# Designing a minibinder against a Clostridium IS110 family transposase

Target, an IS110 family transposase from Clostridium: MNNTLTTTLFIGIDVSSKSNYVVALDFFGNKLLSFDASNNLPGSEKIVANITSCLKENNFTHLTIAMESTSFYSWHIANTLATHDALLWLKPKIYCLNPRVICAYKKSFVDIDKTDPKDAFVIADFARVGKITSAPWKG

Starting binder: SERRREILIEYRRRDEKLWEESKKKYDKYKDSGDEEILEYIKETYKKEANELKKEFYEKLAQA

The two are predicted to dock like this:
């Protein structure tokens, strides 16, 4: 097992015009964060503050952030998080994923346990289980 | 260092101003059905954001 994976925080972001929904998972699937943030400076600072607080309580060394590559809004939040000084020490890897791939993965949750999880959770879990095959987002 | 922190703070403020201006334009037209203006606003924002980021990285390399 790769020790880096066991100390990686996996973030899934469901991006919209008004707000971003954020879910954080550890390698073992424990949900550490689940919250809404406005799509502006106060909202992006809320995301960073929550990630930073989570890191103080845990032994994380790396950060993976995933979202769907569908909008003007997703580019902005990806760029903001990739350049934020409070997160740079975690060597953040950001992935903008094909919505069709995430949609297909989400179906596995519905079929198995009859629940309909939030898209941000599905995105975070896709990253956590190592299904991302694309290169990190570069801008 | 204090100089690096000042550079990062300035970048964040300028980047957020650029975003707010670009989002305002985009949101004005997002229900218009005009795909060409929306694509233009998006590509212009990306270009300007990348230029700002390049400026920021050059300043950090000198700090």

All structures and binding outcomes here are computed predictions, untested by experiment.

## The first helix

What happens when the starting design, our first template, receives R12A, S22R and Y26M in its first helix?

Prediction: The variant is expected to impair binding. Binder Arg12 forms salt bridges with target Glu45 and Asp85, whereas alanine only grazes target Leu41. Arg22 and Met26 keep their predecessors' contacts with the target's aromatic rings, but binder Glu16 and Trp19 lose hydrogen bonds. No single edit can be blamed.

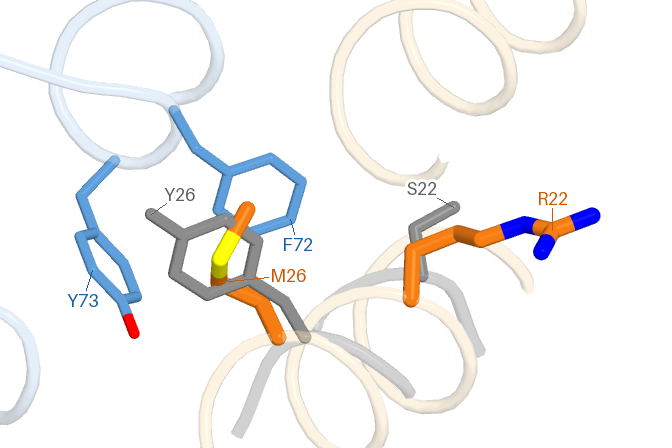
S22R and Y26M beside target Phe72 and Tyr73, with old side chains gray, new ones orange and target residues blue. Here and below, any dashes link polar atoms that lie close in one sampled model; some don't hold up in repeat predictions, and the text doesn't count them.

What about R12M alone?

Prediction: This edit is predicted to improve binding, and it enters the template. Methionine gives up the salt bridges and rests against target Leu41, while binder Asp15 gains a hydrogen bond to target His76. A flexible nonpolar chain plausibly suits the leucine, which alanine may be too short to cover.

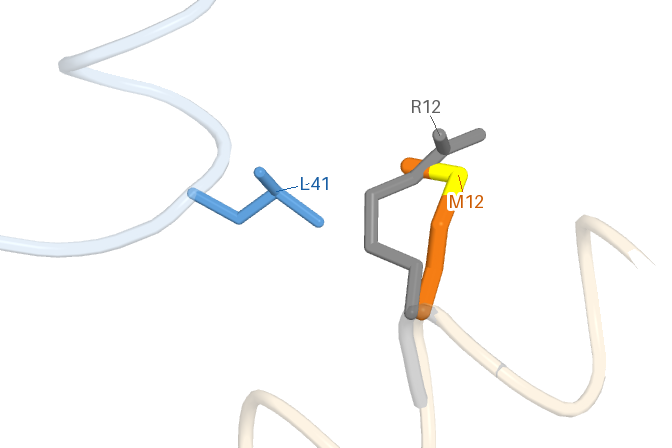
R12M near target Leu41, with the old binder laid onto the new pose.

## The second helix

Does Y57F, which removes a hydroxyl late in the second helix, matter?

Prediction: Modelled binding is impaired, so the template stays. Neither ring holds a steady target contact. Binder Lys23 leaves target Tyr73 and binder Lys53 gains a hydrogen bond to target Asn79, but these shifts do not clearly explain the result.

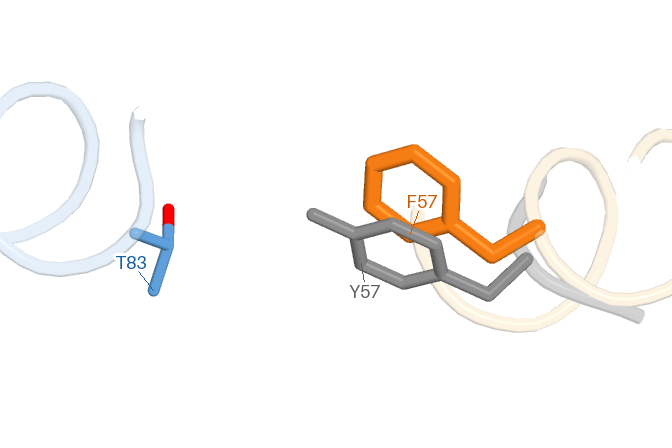
Y57F near target Thr83.

How do K42F, A49I and N50D, earlier in that helix, fare?

Prediction: Together they are expected to impair binding. Binder Phe42 extends lysine's contact with target Phe72 to Ser71 and Trp75. Ile49 meets that tryptophan more fully than alanine, while Asp50 loses asparagine's faint touch. The added packing may be offset by a poorly placed charge, or by binder Lys53 losing its hydrogen bond to target Thr83.

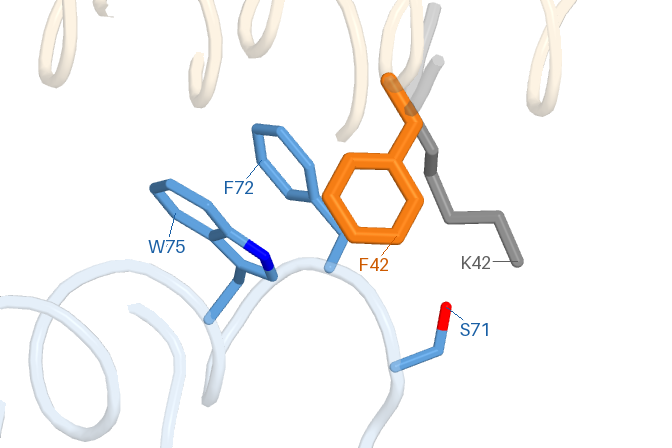
K42F beside target Ser71, Phe72 and Trp75.

## The middle of the first helix

What follows from D15T, W19Y and Y26M?

Prediction: Computed binding is severely impaired, and no reliable pose emerges. In the template, binder Asp15 hydrogen-bonds to target His76, and binder Tyr26 lies against target Phe72 and Tyr73. Binder Trp19 spans all of these and hydrogen-bonds to the backbone of target Asn39. Shrinking so central a ring is a plausible cause, though it is not tested alone.

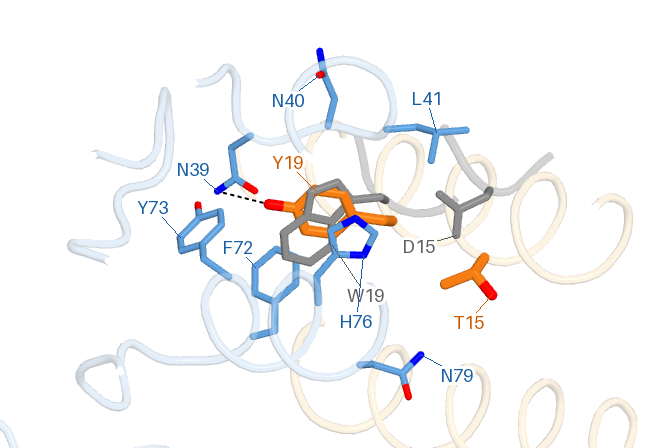
W19Y and D15T among target Asn39, Phe72, Tyr73 and His76.

And E20Q, which exchanges an acid for an amide?

Prediction: The edit is predicted to impair binding. Both side chains merely brush target Asn39 and Asn40, and binder Lys53 switches its hydrogen bond from target Thr83 to Asn79. The local contacts offer no explanation.

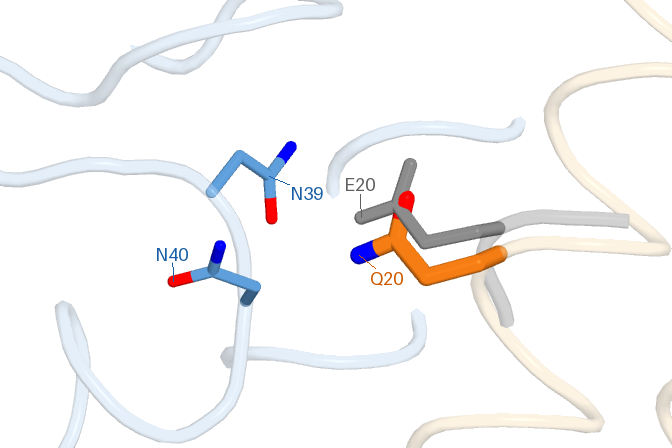
E20Q near target Asn39 and Asn40.

## The flanks of the interface

What do D15M and K17V in the first helix do alongside F56Y in the second?

Prediction: They are expected to improve binding, and all three join the template. Binder Met15 trades aspartate's hydrogen bond to target His76 for packing against target Asn79. Position 17 has no steady contact before or after. Tyr56, unlike phenylalanine, engages target Thr83 and hydrogen-bonds to the backbone there and at Asp85. Binder Arg4 also gains a salt bridge to target Asp85. The new hydroxyl may anchor this flank, although the credit is shared.

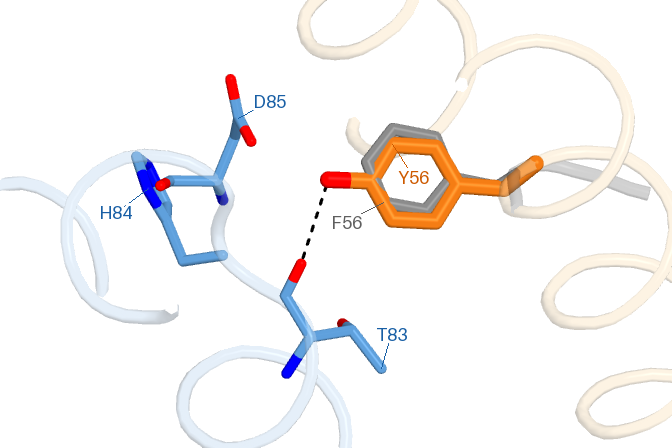
F56Y beside target Thr83, His84 and Asp85, with the old binder laid onto the new pose.

How does the first helix respond to Y11K, E16Q and D27R?

Prediction: Modelled binding is greatly impaired, leaving no trustworthy pose. The template hydrogen-bonds through binder Tyr11 to target Thr83, through Glu16 to the target's Leu41 backbone, and through Asp27 to target Tyr73. Altering all these partners while making the helix more positive may be too disruptive.

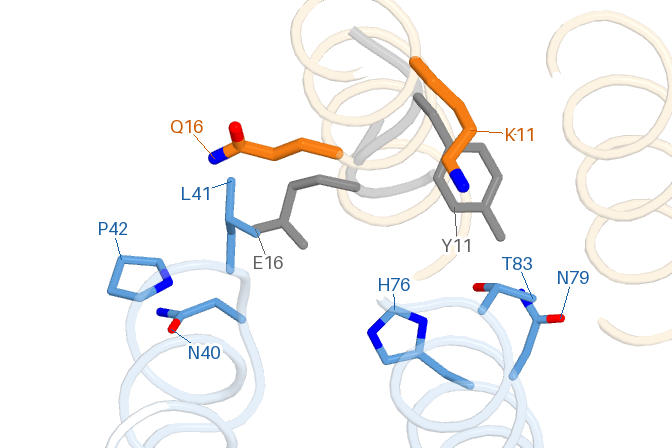
E16Q and Y11K near target Asn40, Leu41, Asn79 and Thr83.

What does Y57F do in the present template?

Prediction: Computed binding is essentially unchanged, and the edit is not kept. Binder Tyr57 now rests on target Thr83, and phenylalanine keeps that contact while reaching target Leu88. Compared with the earlier attempt, this suggests that an edit's effect depends on its surroundings.

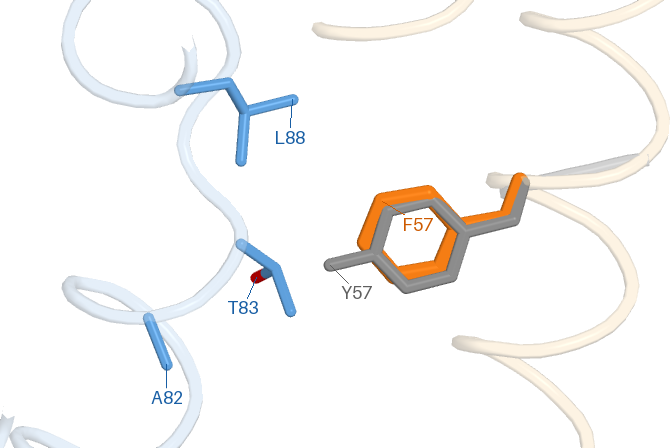
Y57F near target Ala82, Thr83 and Leu88.

Suppose Y57F comes with L8A in the first helix and K42E in the second?

Prediction: This combination is predicted to improve binding and becomes the template. Binder Ala8 keeps leucine's contact with target Asp85 but leaves His84. Glu42 stays against target Phe72, giving up lysine's contact with Trp75 and adding a hydrogen bond to the Phe72 backbone. Phe57 again reaches target Leu88, and binder Trp19 gains a hydrogen bond to target His76. Since Y57F alone was neutral on the same template, the gain probably involves one or both companions.

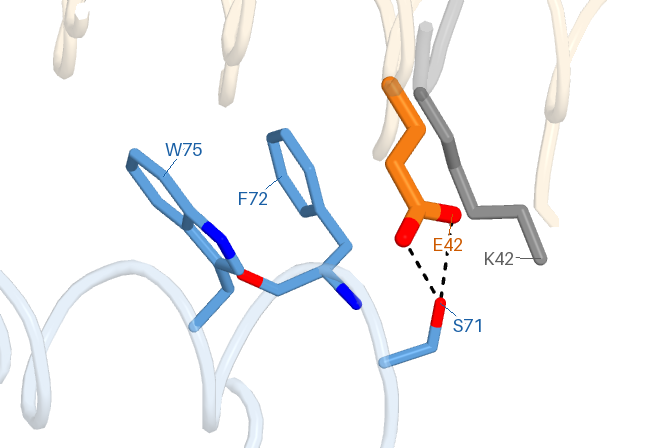
K42E beside target Ser71, Phe72 and Trp75.

## The aromatic patch and its surroundings

What comes of E42S, Y45F and K46Y in the second helix?

Prediction: The variant is expected to impair binding. Binder Ser42 loses glutamate's backbone hydrogen bond and scarcely reaches target Phe72. Phe45 preserves tyrosine's packing against target Phe72, Trp75 and His76, but cannot hydrogen-bond to the histidine. Tyr46 lies on target Trp75, as lysine did. Ring contacts apparently do not make up for the lost polar ones.

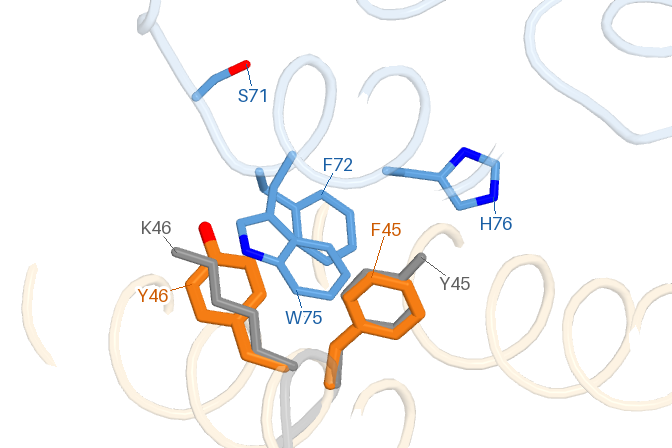
Y45F and K46Y near target Phe72, Trp75 and His76.

What if A8H in the first helix accompanies Y56L and F57E in the second?

Prediction: Modelled binding is impaired. Binder His8 meets target Asp85, as alanine did. Leu56 and Glu57, however, lose their predecessors' steady contacts with target Thr83 and Leu88, including the backbone hydrogen bond. This flank seems to need the reach of aromatic rings.

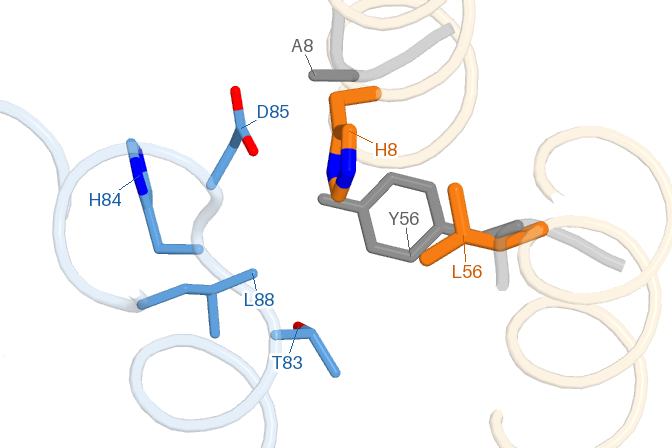
Y56L and A8H near target Thr83, His84, Asp85 and Leu88.

How do E42H, Y45N and F57E, all in the second helix, compare?

Prediction: They are predicted to impair binding sharply. Binder His42 adds contact with target Trp75 but loses the backbone hydrogen bond. Asn45 retains only target Phe72 from tyrosine's broad footprint, and Glu57 again lets go of target Thr83 and Leu88. Small or charged groups probably leave these surfaces poorly covered.

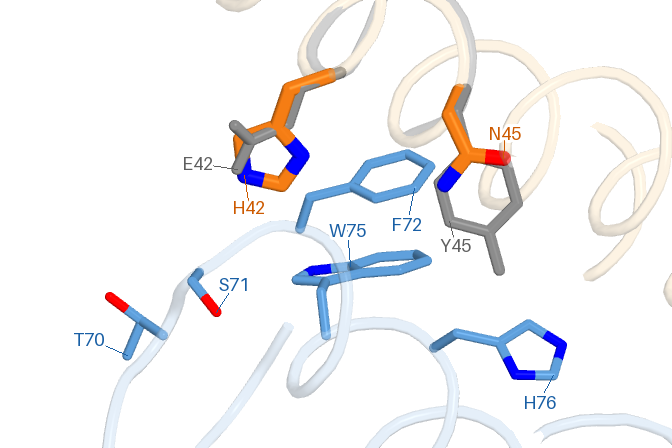
E42H and Y45N beside target Phe72, Trp75 and His76.

What happens with A8Q and E16D in the first helix, plus Y56F in the second?

Prediction: The three are expected to impair binding. Binder Gln8 and Asp16 add hydrogen bonds to the target backbone at Asp85 and Leu41, respectively. Phe56 still touches target Thr83 but loses its hydrogen bond, and binder Trp19 loses its bond to target His76. Where a hydrogen bond sits may matter more than simply adding one.

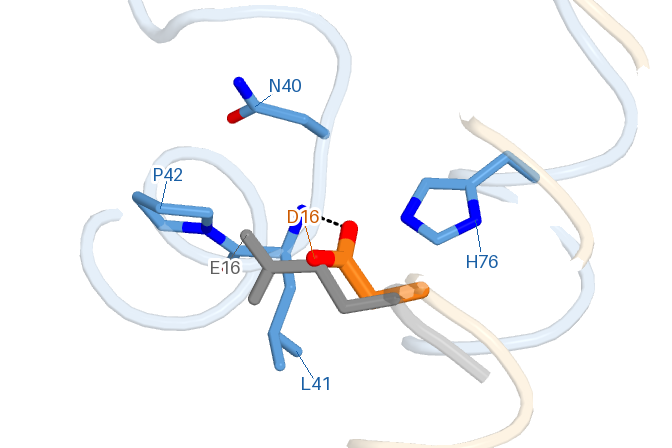
E16D near target Asn40, Leu41, Pro42 and His76.

What about E20V in the first helix, with E42R and L60I in the second?

Prediction: Computed binding stays about level, so the template is retained. Binder Val20 and Ile60 shed faint contacts with the target's Asn39, Asn40 and Leu88. Arg42 exchanges glutamate's backbone hydrogen bond for packing on target Trp75, while keeping Phe72. Negative charge at this binder position therefore seems dispensable.

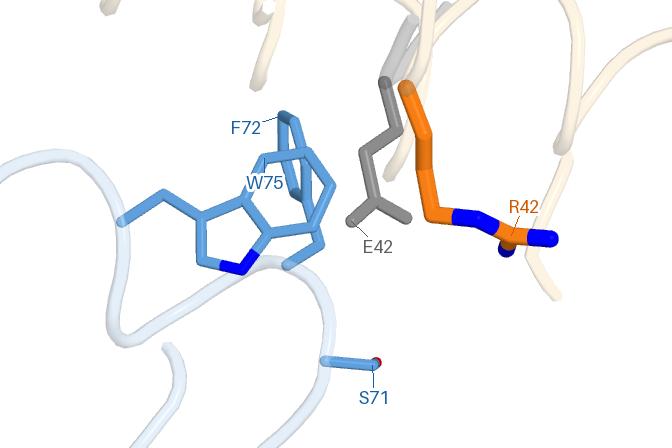
E42R beside target Ser71, Phe72 and Trp75.

Where do R4K in the first helix and Y45Q and N50M in the second lead?

Prediction: Binding is predicted to be heavily impaired. Binder Lys4 loses arginine's salt bridge to target Asp85, and Met50 touches target Trp75 more lightly than asparagine did. Gln45 keeps Trp75 but loses target Phe72 and His76. Every variant replacing binder Tyr45 fares worse, suggesting that both ring and hydroxyl matter, though other edits always accompany the change.

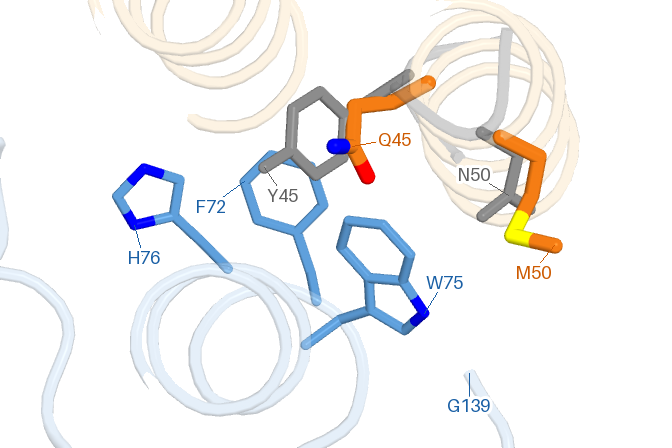
Y45Q and N50M near target Phe72, Trp75 and His76.

## The whole interface

The best design carries L8A, R12M, D15M, K17V, K42E, F56Y and Y57F. It has a confidently modelled interface and is predicted to bind far better than the start.

Final binder: SERRREIAIEYMRRMEVLWEESKKKYDKYKDSGDEEILEYIEETYKKEANELKKEYFEKLAQA

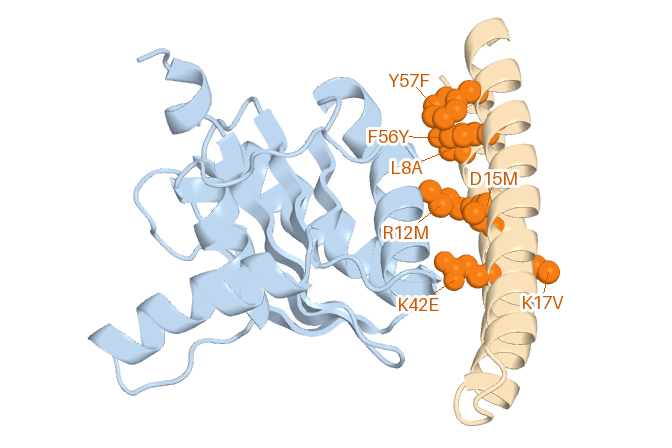
The final complex, with the target pale blue, the binder pale orange and side chains that differ from the start as orange spheres.

The predictions favor large aromatic side chains over the target's Phe72, Tyr73, Trp75 and His76. Binder Trp19 and Tyr45 combine packing with hydrogen bonds to that histidine, supported by binder Tyr26. Nearby, binder position 42 appears to accept long chains of either charge.

On the flanks, the models favor nonpolar Met12 against target Leu41, and Arg4 paired with target Asp85. Around target Thr83 they favor hydrogen-bonding tyrosines at binder positions 11 and 56, with a ring at 57 reaching toward target Leu88.

Although these changes were tested only in combination, the predictions argue against shrinking binder Trp19 or Tyr45, removing the hydroxyl at 45 or 56, putting an acid at 57, or replacing the polar partners at 11, 16 and 27 all at once.